The target is acyl-CoA thioesterase.

Target sequence: MLMRDVIPQILNRGAAQLAPDAFETASHKTFHHAIDIYLKDSNAFMNTYFARYFEWQGICRERWFHECIHDNLLAAGGVFVTKRAHQEYVEETFPFQRVDCYLNTFQVRQCSAYLLFRFCVGGKPVSLGYQQIVFADRQKRITRFPAGIIERVREYELALPALAS

Starting minibinder sequence: DSLLERVLKEVARAAKYLFPIDVDDSEPKSEIRPPGNRWTLTVQVNEDAIITATLDYDSDRRITSITLDRYSSEDLKKEKELEKKE

Computed backbone of the complex, before any changes:
């Protein structure tokens, strides 16, 4: 039902499955966007505010959608709507670091999908998160993804062989 | 309770970034579920929008995870209907 059990299992299997090169197979794509951390993202040179990681999810998703999923949002017949978001804080981040965000999809269904976000600093995983999105029409009702959109969303879908149990 | 106040502000800020809805200064409600390293908070974003925030923390009182959820039982029912149509 929910991804709560999947995300902890991925983390417990070690960062190697979530490292940038863990998904270098030809069977799916991974989206990448880098974000610079500034003083305003932290409390007086302390670690980054927890809420900023959710903003990073939003930035990465917006870039991914714009660059990779559609070429005309108004013609899509609807929009992605976030229903759930989750963030695991493994290691702290600090001002003047550069965070690499890697995005994949998983559990892609007819009306919803999950987005997996991996955050790395200098190639080392520091945080992991996910969002559940649904497709909603102009009346804000949940509806099926248009065929052209779901095909592109599935290009990023993870093969999660460790969860086939 | 200054830790709780900071967490509520961060949750409200995160909700504003993730859920493109107007967020007013409604007072959030909080409910601590069974004793342990988990807080469950109900955050009212506006008159008609409620988000459940679940926070986990470790033995050093560090936040280890945050979950924000507005996926309703109505959303689940609608999704199941659309997946199972004949």
């Amino acid at each position: 039902m929910l991804m709560r059990d999947v995300i902890p299992q991925i983390l417990n299997r070690g960062a190697a499955q979530l490292a940038p090169d863990a998904f270098e197979t030809a069977s799916h794509k991974t989206f990448h966007h880098a974000i610079d951390i500034y003083l305003k993202d932290s409390n007086a040179f302390m670690n980054t505010y927890f809420a900023r990681y959710f903003e990073w999810q939003g930035i990465c998703r917006e870039r991914w959608f714009h660059e990779c999923i559609h070429d005309n949002l108004l013609a899509a017949g609807g929009v992605f709507v976030t229903k759930r978001a989750h963030q695991e804080y493994v290691e702290e981040t600090f001002p003047f670091q550069r965070v690499d965000c890697y995005l994949n999809t998983f559990q892609v269904r007819q009306c919803s999908a999950y987005l997996l976000f991996r955050f790395c600093v200098g190639g080392k995983p520091v945080s992991l998160g996910y969002q559940q999105i649904v497709f909603a029409d102009r009346q804000k009702r949940i509806t099926r993804f248009p065929a052209g959109i779901i095909e592109r969303v599935r290009e990023y879908e993870l093969a999660l062989p460790a969860l086939a149990s | 309770d200054s830790l709780l106040e900071r967490v509520l502000k961060e949750v409200a800020r995160a909700a504003k970034y993730l859920f493109p809805i107007d967020v007013d200064d409604s007072e959030p409600k909080s409910e601590i579920r069974p004793p342990g390293n988990r807080w469950t908070l109900t955050v009212q974003v506006n008159e008609d929008a409620i988000i459940t925030a679940t926070l986990d923390y470790d033995s050093d009182r560090r936040i280890t995870s945050i979950t924000l959820d507005r996926y309703s039982s109505e959303d689940l029912k609608k999704e199941k209907e659309l997946e199972k149509k004949e």

All structures and binding effects here are computed, not measured, and would need testing in the laboratory.

## Mutant 1

Q: What do L68->N in the binder's strand 4 and L82->S in its helix 2 do to the starting design?

A: They are predicted to diminish binding sharply. N68 keeps the backbone hydrogen bond to target A85 but no longer touches target F54, while S82 lets go of target C111, I142, T143 and R144. Both sites probably need nonpolar bulk, which these small polar side chains lack. Neither replacement is kept.

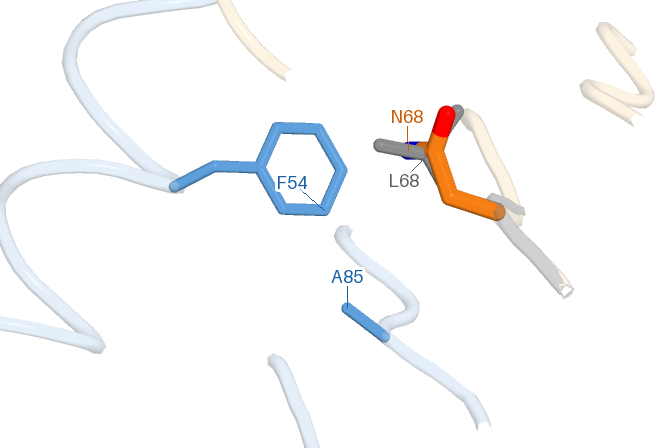
Binder L68->N is shown with the old side chain in gray, the new one in orange, and target F54 and A85 in blue. The close-ups each come from a single predicted structure, whose polar contacts are dashed; the text counts only contacts that most of the models share.

## Mutant 2

Q: How does the binder respond to L18->M in helix 1 and E83->D in helix 2?

A: Computed binding stays about level. M18 still rests on target F54 and also reaches A85. D83 keeps a hydrogen bond to the backbone of target Q110 and adds contacts with R109 and C111. Both replacements preserve the side chain's character, which may explain the tie. The starting design stays.

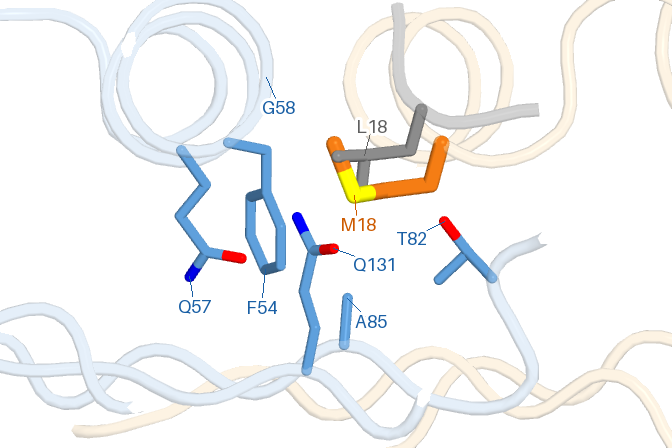
Binder L18->M is shown with target F54, A85 and Q131.

## Mutant 3

Q: What follows from L18->F together with E79->R and E83->P in helix 2?

A: Computed binding goes down. The F18 ring lies against target F54, Q57 and Q131, but R79 loses the hydrogen bond to target S112, and P83 the one to target Q110. Reversing a charge and placing proline in a helix may cost more than the ring offers. All three are dropped.

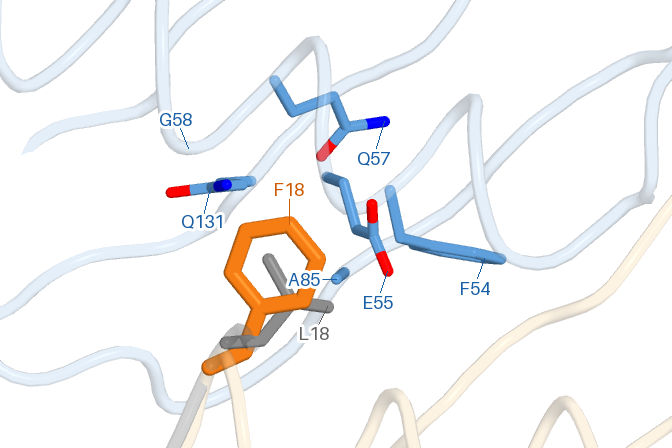
Binder L18->F appears among target F54, Q57 and Q131.

## Mutant 4

Q: What is the effect of A15->T in helix 1, T64->K in strand 4 and L82->I in helix 2?

A: The set is predicted to boost binding. I82 retains the leucine's contacts with target C111, I142 and T143, and now also nestles against R144, so its shape may fit better. T15 makes no lasting contact, and K64 keeps the backbone hydrogen bond to target Y89. No single replacement can take the credit, and all three enter the best design so far.

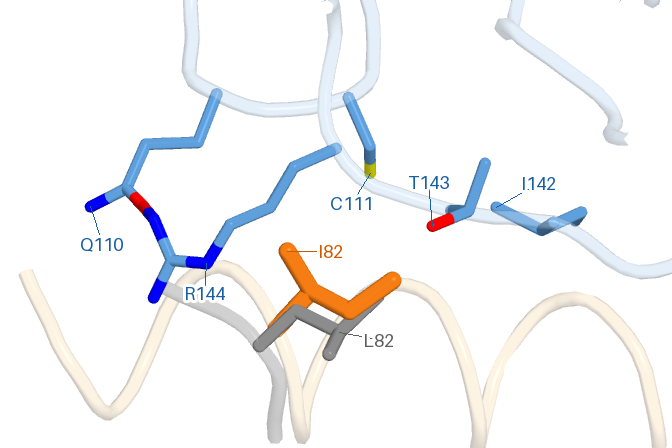
Binder L82->I is shown beside target C111, I142, T143 and R144.

## Mutant 5

Q: How do K64->R and E83->L compare with the best design so far?

A: They are predicted to destabilize the complex. R64 makes the same backbone bond to target Y89. Binder E83, however, forms a salt bridge with target R109 and hydrogen bonds to the backbone of Q110 and C111. A leucine side chain can do neither, and its loss of contact is the likelier cause. The pair is discarded.

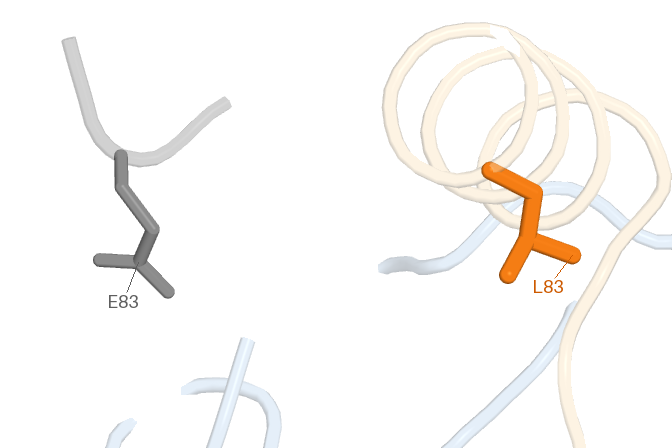
Binder E83->L is shown with the old binder laid onto the new pose and no target residue near enough to draw.

## Mutant 6

Q: What happens with E10->I in helix 1, E83->Q, and E86->F at the binder's tail?

A: Predicted binding falls. I10 only grazes target F50 and A51, losing the glutamate's hydrogen bond to the F50 backbone. Q83 and F86 both disengage from the target loop around Q110. Glutamine is close to glutamate in size, so charge may matter at binder position 83. None is retained.

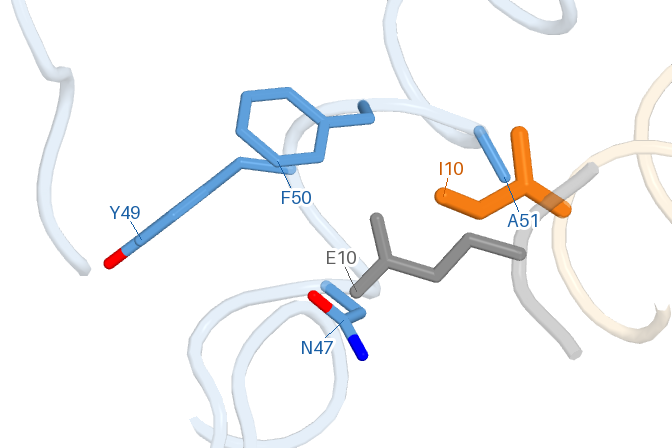
Binder E10->I appears with target Y49, F50 and A51.

## Mutant 7

Q: What comes of the neighboring helix 2 replacements K78->Q and E79->L?

A: They are predicted to diminish binding. Q78 adds a hydrogen bond to the backbone of target I142. L79 also touches I142, but gives up the glutamate's salt bridge with target K83 and its contacts with C111 and V134. A long acidic side chain seems better suited beside that lysine. Both are left behind.

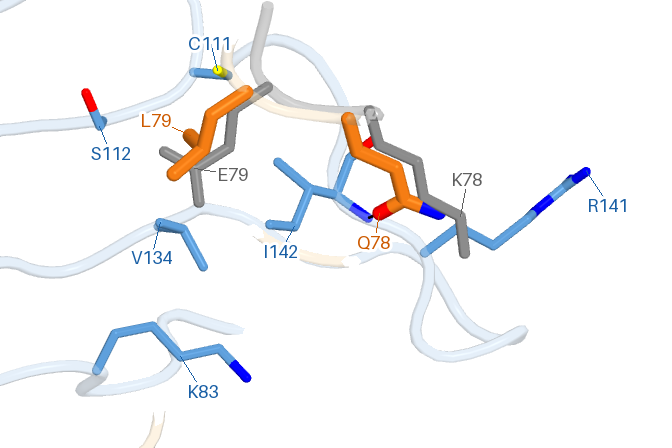
Binder K78->Q and E79->L are shown with target K83, C111, V134 and I142.

## Mutant 8

Q: How does F19->Q, in the loop after helix 1, fare alongside E83->D?

A: Computed binding drops steeply. Q19 loses the ring's contact with target T82, and neighboring binder L18 comes away from target F54 and A85. D83 keeps the salt bridge to target R109 but not the bonds to Q110 and C111. Since mutant 2 tolerates aspartate there, losing the phenylalanine is the stronger suspect. The mutant is set aside.

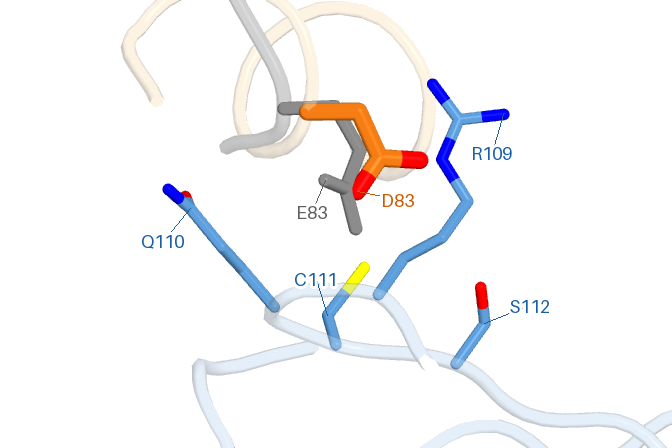
Binder E83->D is drawn beside target R109, Q110 and C111.

## Mutant 9

Q: What results from S65->K in strand 4 with D75->G and E83->R in helix 2?

A: The combination is predicted to destabilize the complex greatly. K65 reaches target H86 as well as E88, but G75 leaves target I142 and R83 loses hold of the target's R109 loop. Glycine may loosen the helix, and the new arginine may be repelled by R109. Nothing carries forward.

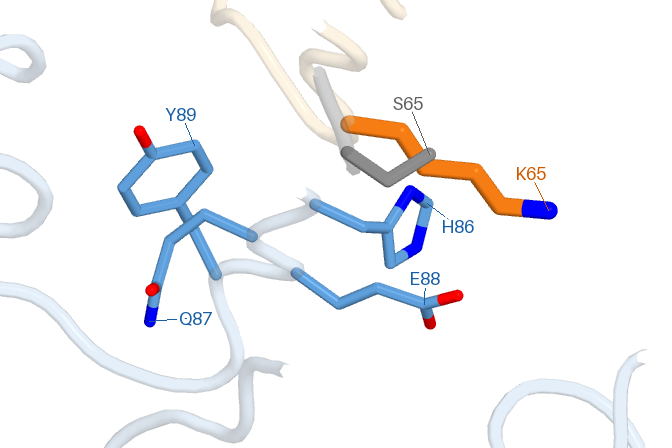
Binder S65->K is shown with target H86, Q87, E88 and Y89.

## Mutant 10

Q: Where do K64->H and E79->D take the design?

A: Computed binding goes down. H64 preserves the backbone bond to target Y89. D79 abandons target K83, C111, V134 and I142 and pairs with target R4 instead. The charge is unchanged, which suggests that glutamate's extra length matters at binder position 79. The best design so far stands.

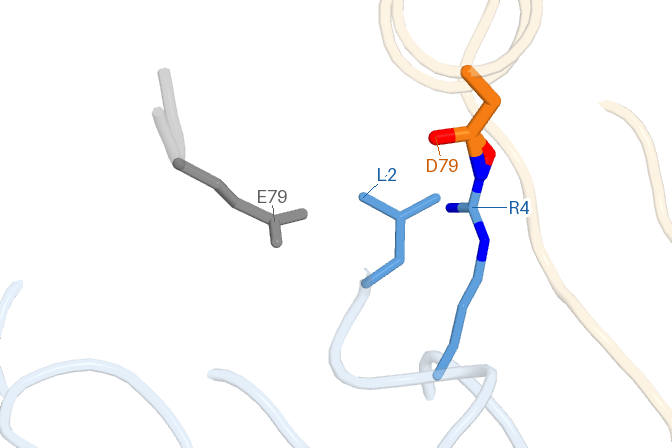
Binder E79->D appears with target L2 and R4, with the old binder laid onto the new pose.

## Mutant 11

Q: What do the loop replacement I21->N and E83->D do together?

A: They are predicted to stabilize the complex. The local contacts do not explain why: N21, like the isoleucine, only brushes target K140, and D83 touches target R109, Q110 and C111 more lightly than the glutamate. Elsewhere, binder E10 gains contact with target A51, and binder Y17 hydrogen-bonds to the backbone of target E55, so helix 1 may sit better. Both replacements join the best design so far.

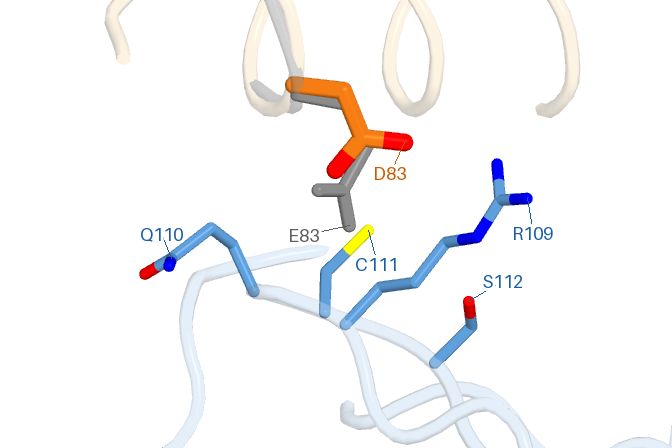
Binder E83->D is shown near target R109, Q110, C111 and S112.

## Mutant 12

Q: What is predicted for V11->S in helix 1, I63->V just before strand 4 and R70->F within that strand?

A: Computed binding falls sharply. V63 still meets target F50 and Y89, and F70 keeps the backbone bond to target K83 while adding contact with T82 and K83. Binder position 11 has no lasting target contact either way, yet nearby binder E10 loses its packing against target F50, and binder R13 its salt bridge to target E55. The cost may lie in a disturbed helix 1. All three are rejected.

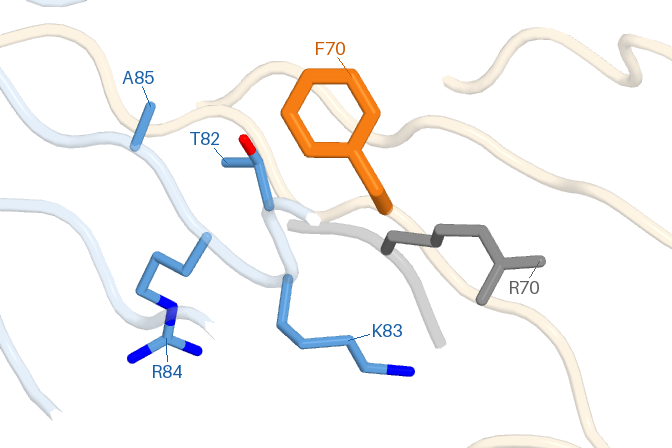
Binder R70->F is drawn with target T82, K83, R84 and A85.

## Mutant 13

Q: How do I66->Y and L68->Y in strand 4 fare with E86->S?

A: They are predicted to diminish binding. Both tyrosines keep their backbone bonds and touch target F54, and Y66 also reaches target F50 and A51. However, binder R13 and A14 lose target A51, and A14 also loses F54, as though the larger rings crowd helix 1 away. S86 gives up only a faint contact with target R144. None is adopted.

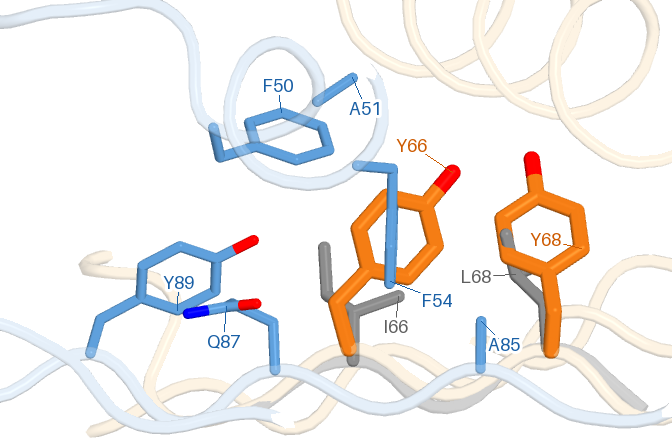
Binder I66->Y and L68->Y appear with target F50, A51, F54 and Y89.

## Mutant 14

Q: What happens when E10->D accompanies V11->S and I63->V?

A: Predicted binding declines. D10 still lies against target Y49, F50 and A51, with its hydrogen bond moving from the backbone of A51 to that of F50. V63 keeps its partners and S11 has none, so the contacts offer little explanation. The smaller side chains might support the binder's own fold less well. These are not kept.

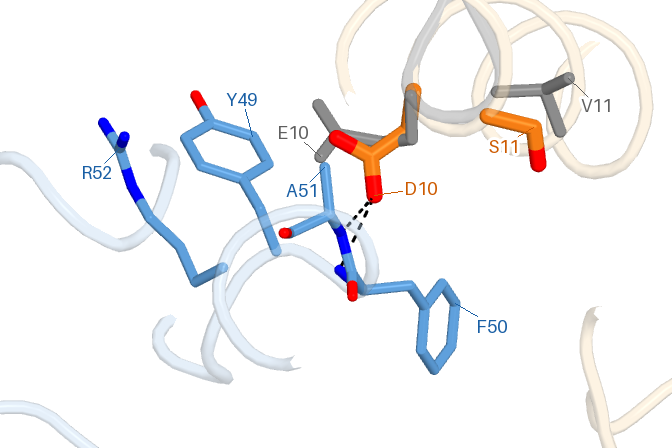
Binder E10->D and V11->S are shown with target Y49, F50, A51 and R52.

## Mutant 15

Q: What do V11->S and R70->F do on their own?

A: They are predicted to destabilize the complex severely. S11 skims target F50, and F70 again lies against target T82 and K83. The binder shifts, and its E10 loses contacts with target Y49, F50 and A51. The large loss in mutant 12 therefore does not require I63->V. The milder loss in mutant 14 casts suspicion on R70->F, though it is not tested alone. The pair is dropped.

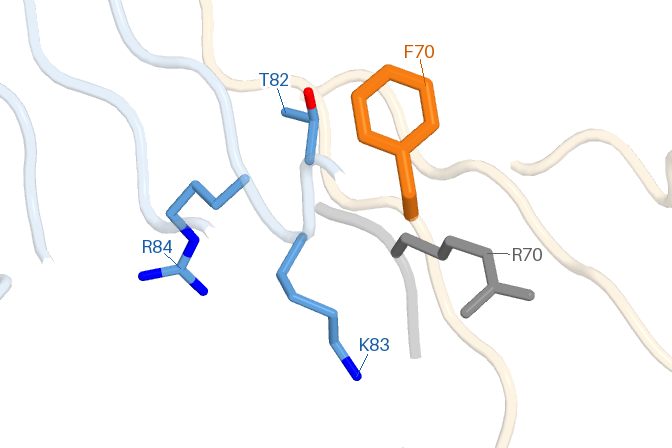
Binder R70->F appears beside target T82, K83 and R84.

## Mutant 16

Q: What is the effect of R6->H and L18->Y in helix 1 with E86->R?

A: Computed binding is essentially unchanged. H6 settles against target Y49, while R86 makes only glancing contacts. Y18 hydrogen-bonds to target Q131 and the backbone of F54 and G58. Meanwhile, binder Y17 loses target F54 and binder F19 loses target T82, so gains and losses may cancel. The best design so far remains as it is.

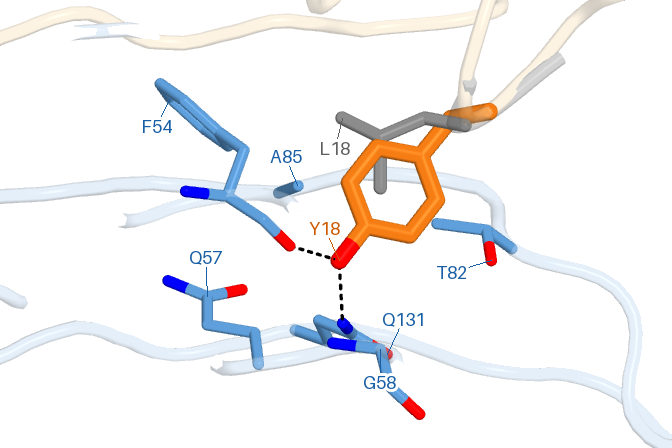
Binder L18->Y is shown among target F54, G58, T82, A85 and Q131.

## Mutant 17

Q: How does the design respond to K64->S and D83->L?

A: Computed binding goes down a long way. S64 maintains the backbone bond to target Y89, while L83 loses the aspartate's light contacts with target R109, Q110 and C111. Binder Y17 and L18 also lose some contacts. These modest changes hardly explain so large a drop, but as in mutant 5, leucine seems a poor match for that polar loop. Neither is retained.

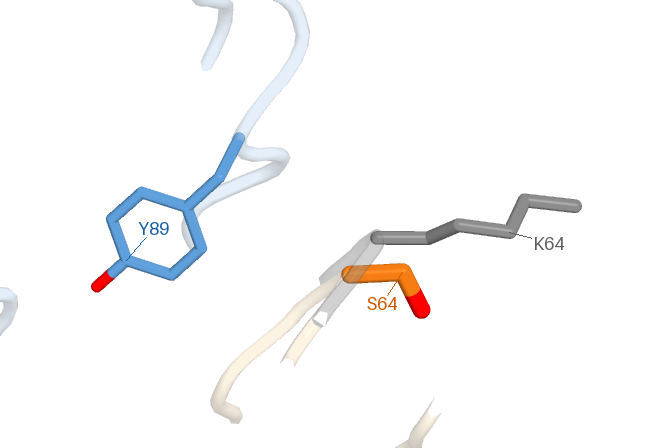
Binder K64->S is drawn with target Y89.

## Mutant 18

Q: What follows from E10->T and A14->G in helix 1 together with F19->E?

A: They are predicted to diminish binding. T10 holds only target A51, G14 loses the alanine's snug fit against target A51 and F54, and E19 leaves target T82. Binder R13 also loses its salt bridge to target E55. Reduced nonpolar contact and a more flexible helix are plausible causes. These replacements are discarded.

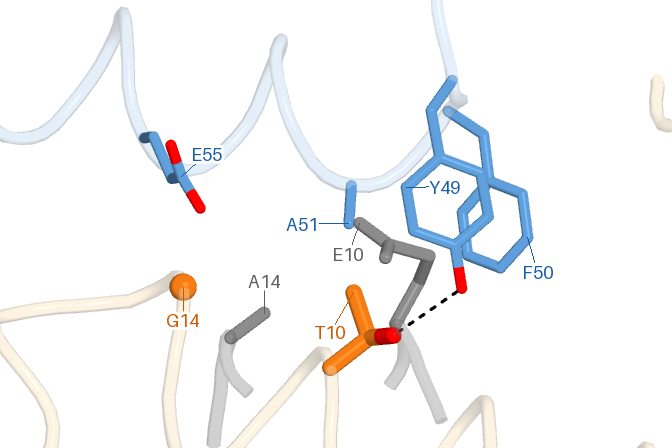
Binder E10->T and A14->G are shown with target Y49, F50, A51 and E55, with the old binder laid onto the new pose.

## The best design overall

Mutant 11 is the best design, and it is predicted to bind better than the start. It carries A15->T, I21->N, T64->K, L82->I and E83->D.

Its sequence: DSLLERVLKEVARATKYLFPNDVDDSEPKSEIRPPGNRWTLTVQVNEDAIITATLDYDSDRRIKSITLDRYSSEDLKKEKEIDKKE

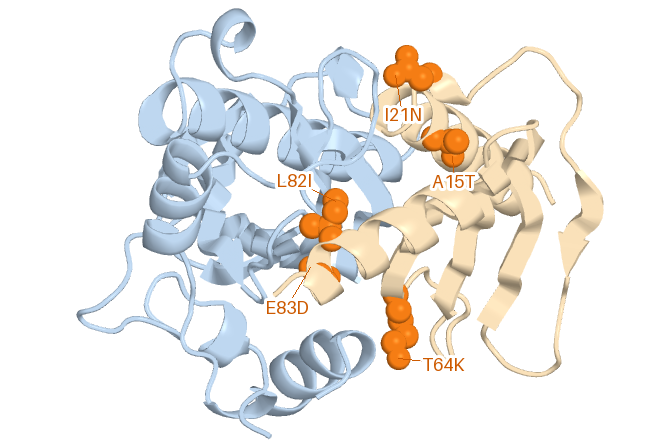
The final complex is shown with the target in pale blue, the binder in pale orange and the side chains that differ from the start as orange spheres.

## What this target wants

The predictions favor a binder that pairs its strand 4 with the target strand running from K83 to Y89, through backbone hydrogen bonds at binder positions 64, 66, 68 and 70. Side-chain preferences are inferences, since every mutant combines replacements. Medium-sized nonpolar residues, binder I66 and L68, appear to suit target F54 best, while binder D69 supplies a negative charge for target R84.

Helix 1 and the following loop cover the target surface around F50, F54 and T82. Here the predictions favor binder E10 for hydrogen bonding, R13 opposite target E55, a compact A14 and aromatic F19. Binder position 18 appears to accept leucine, methionine or tyrosine.

In helix 2, they favor glutamate at 79 to reach target K83, a branched nonpolar residue such as isoleucine at 82 against target C111 and I142, and an acidic residue at 83 near target R109.

They argue against removing either of those acids, placing small polar residues at binder positions 68 and 82, crowding strand 4 with tyrosines, putting glycine or proline in the helices, or combining V11->S with R70->F. A new contact at one position does not ensure better computed binding, because others may be lost elsewhere.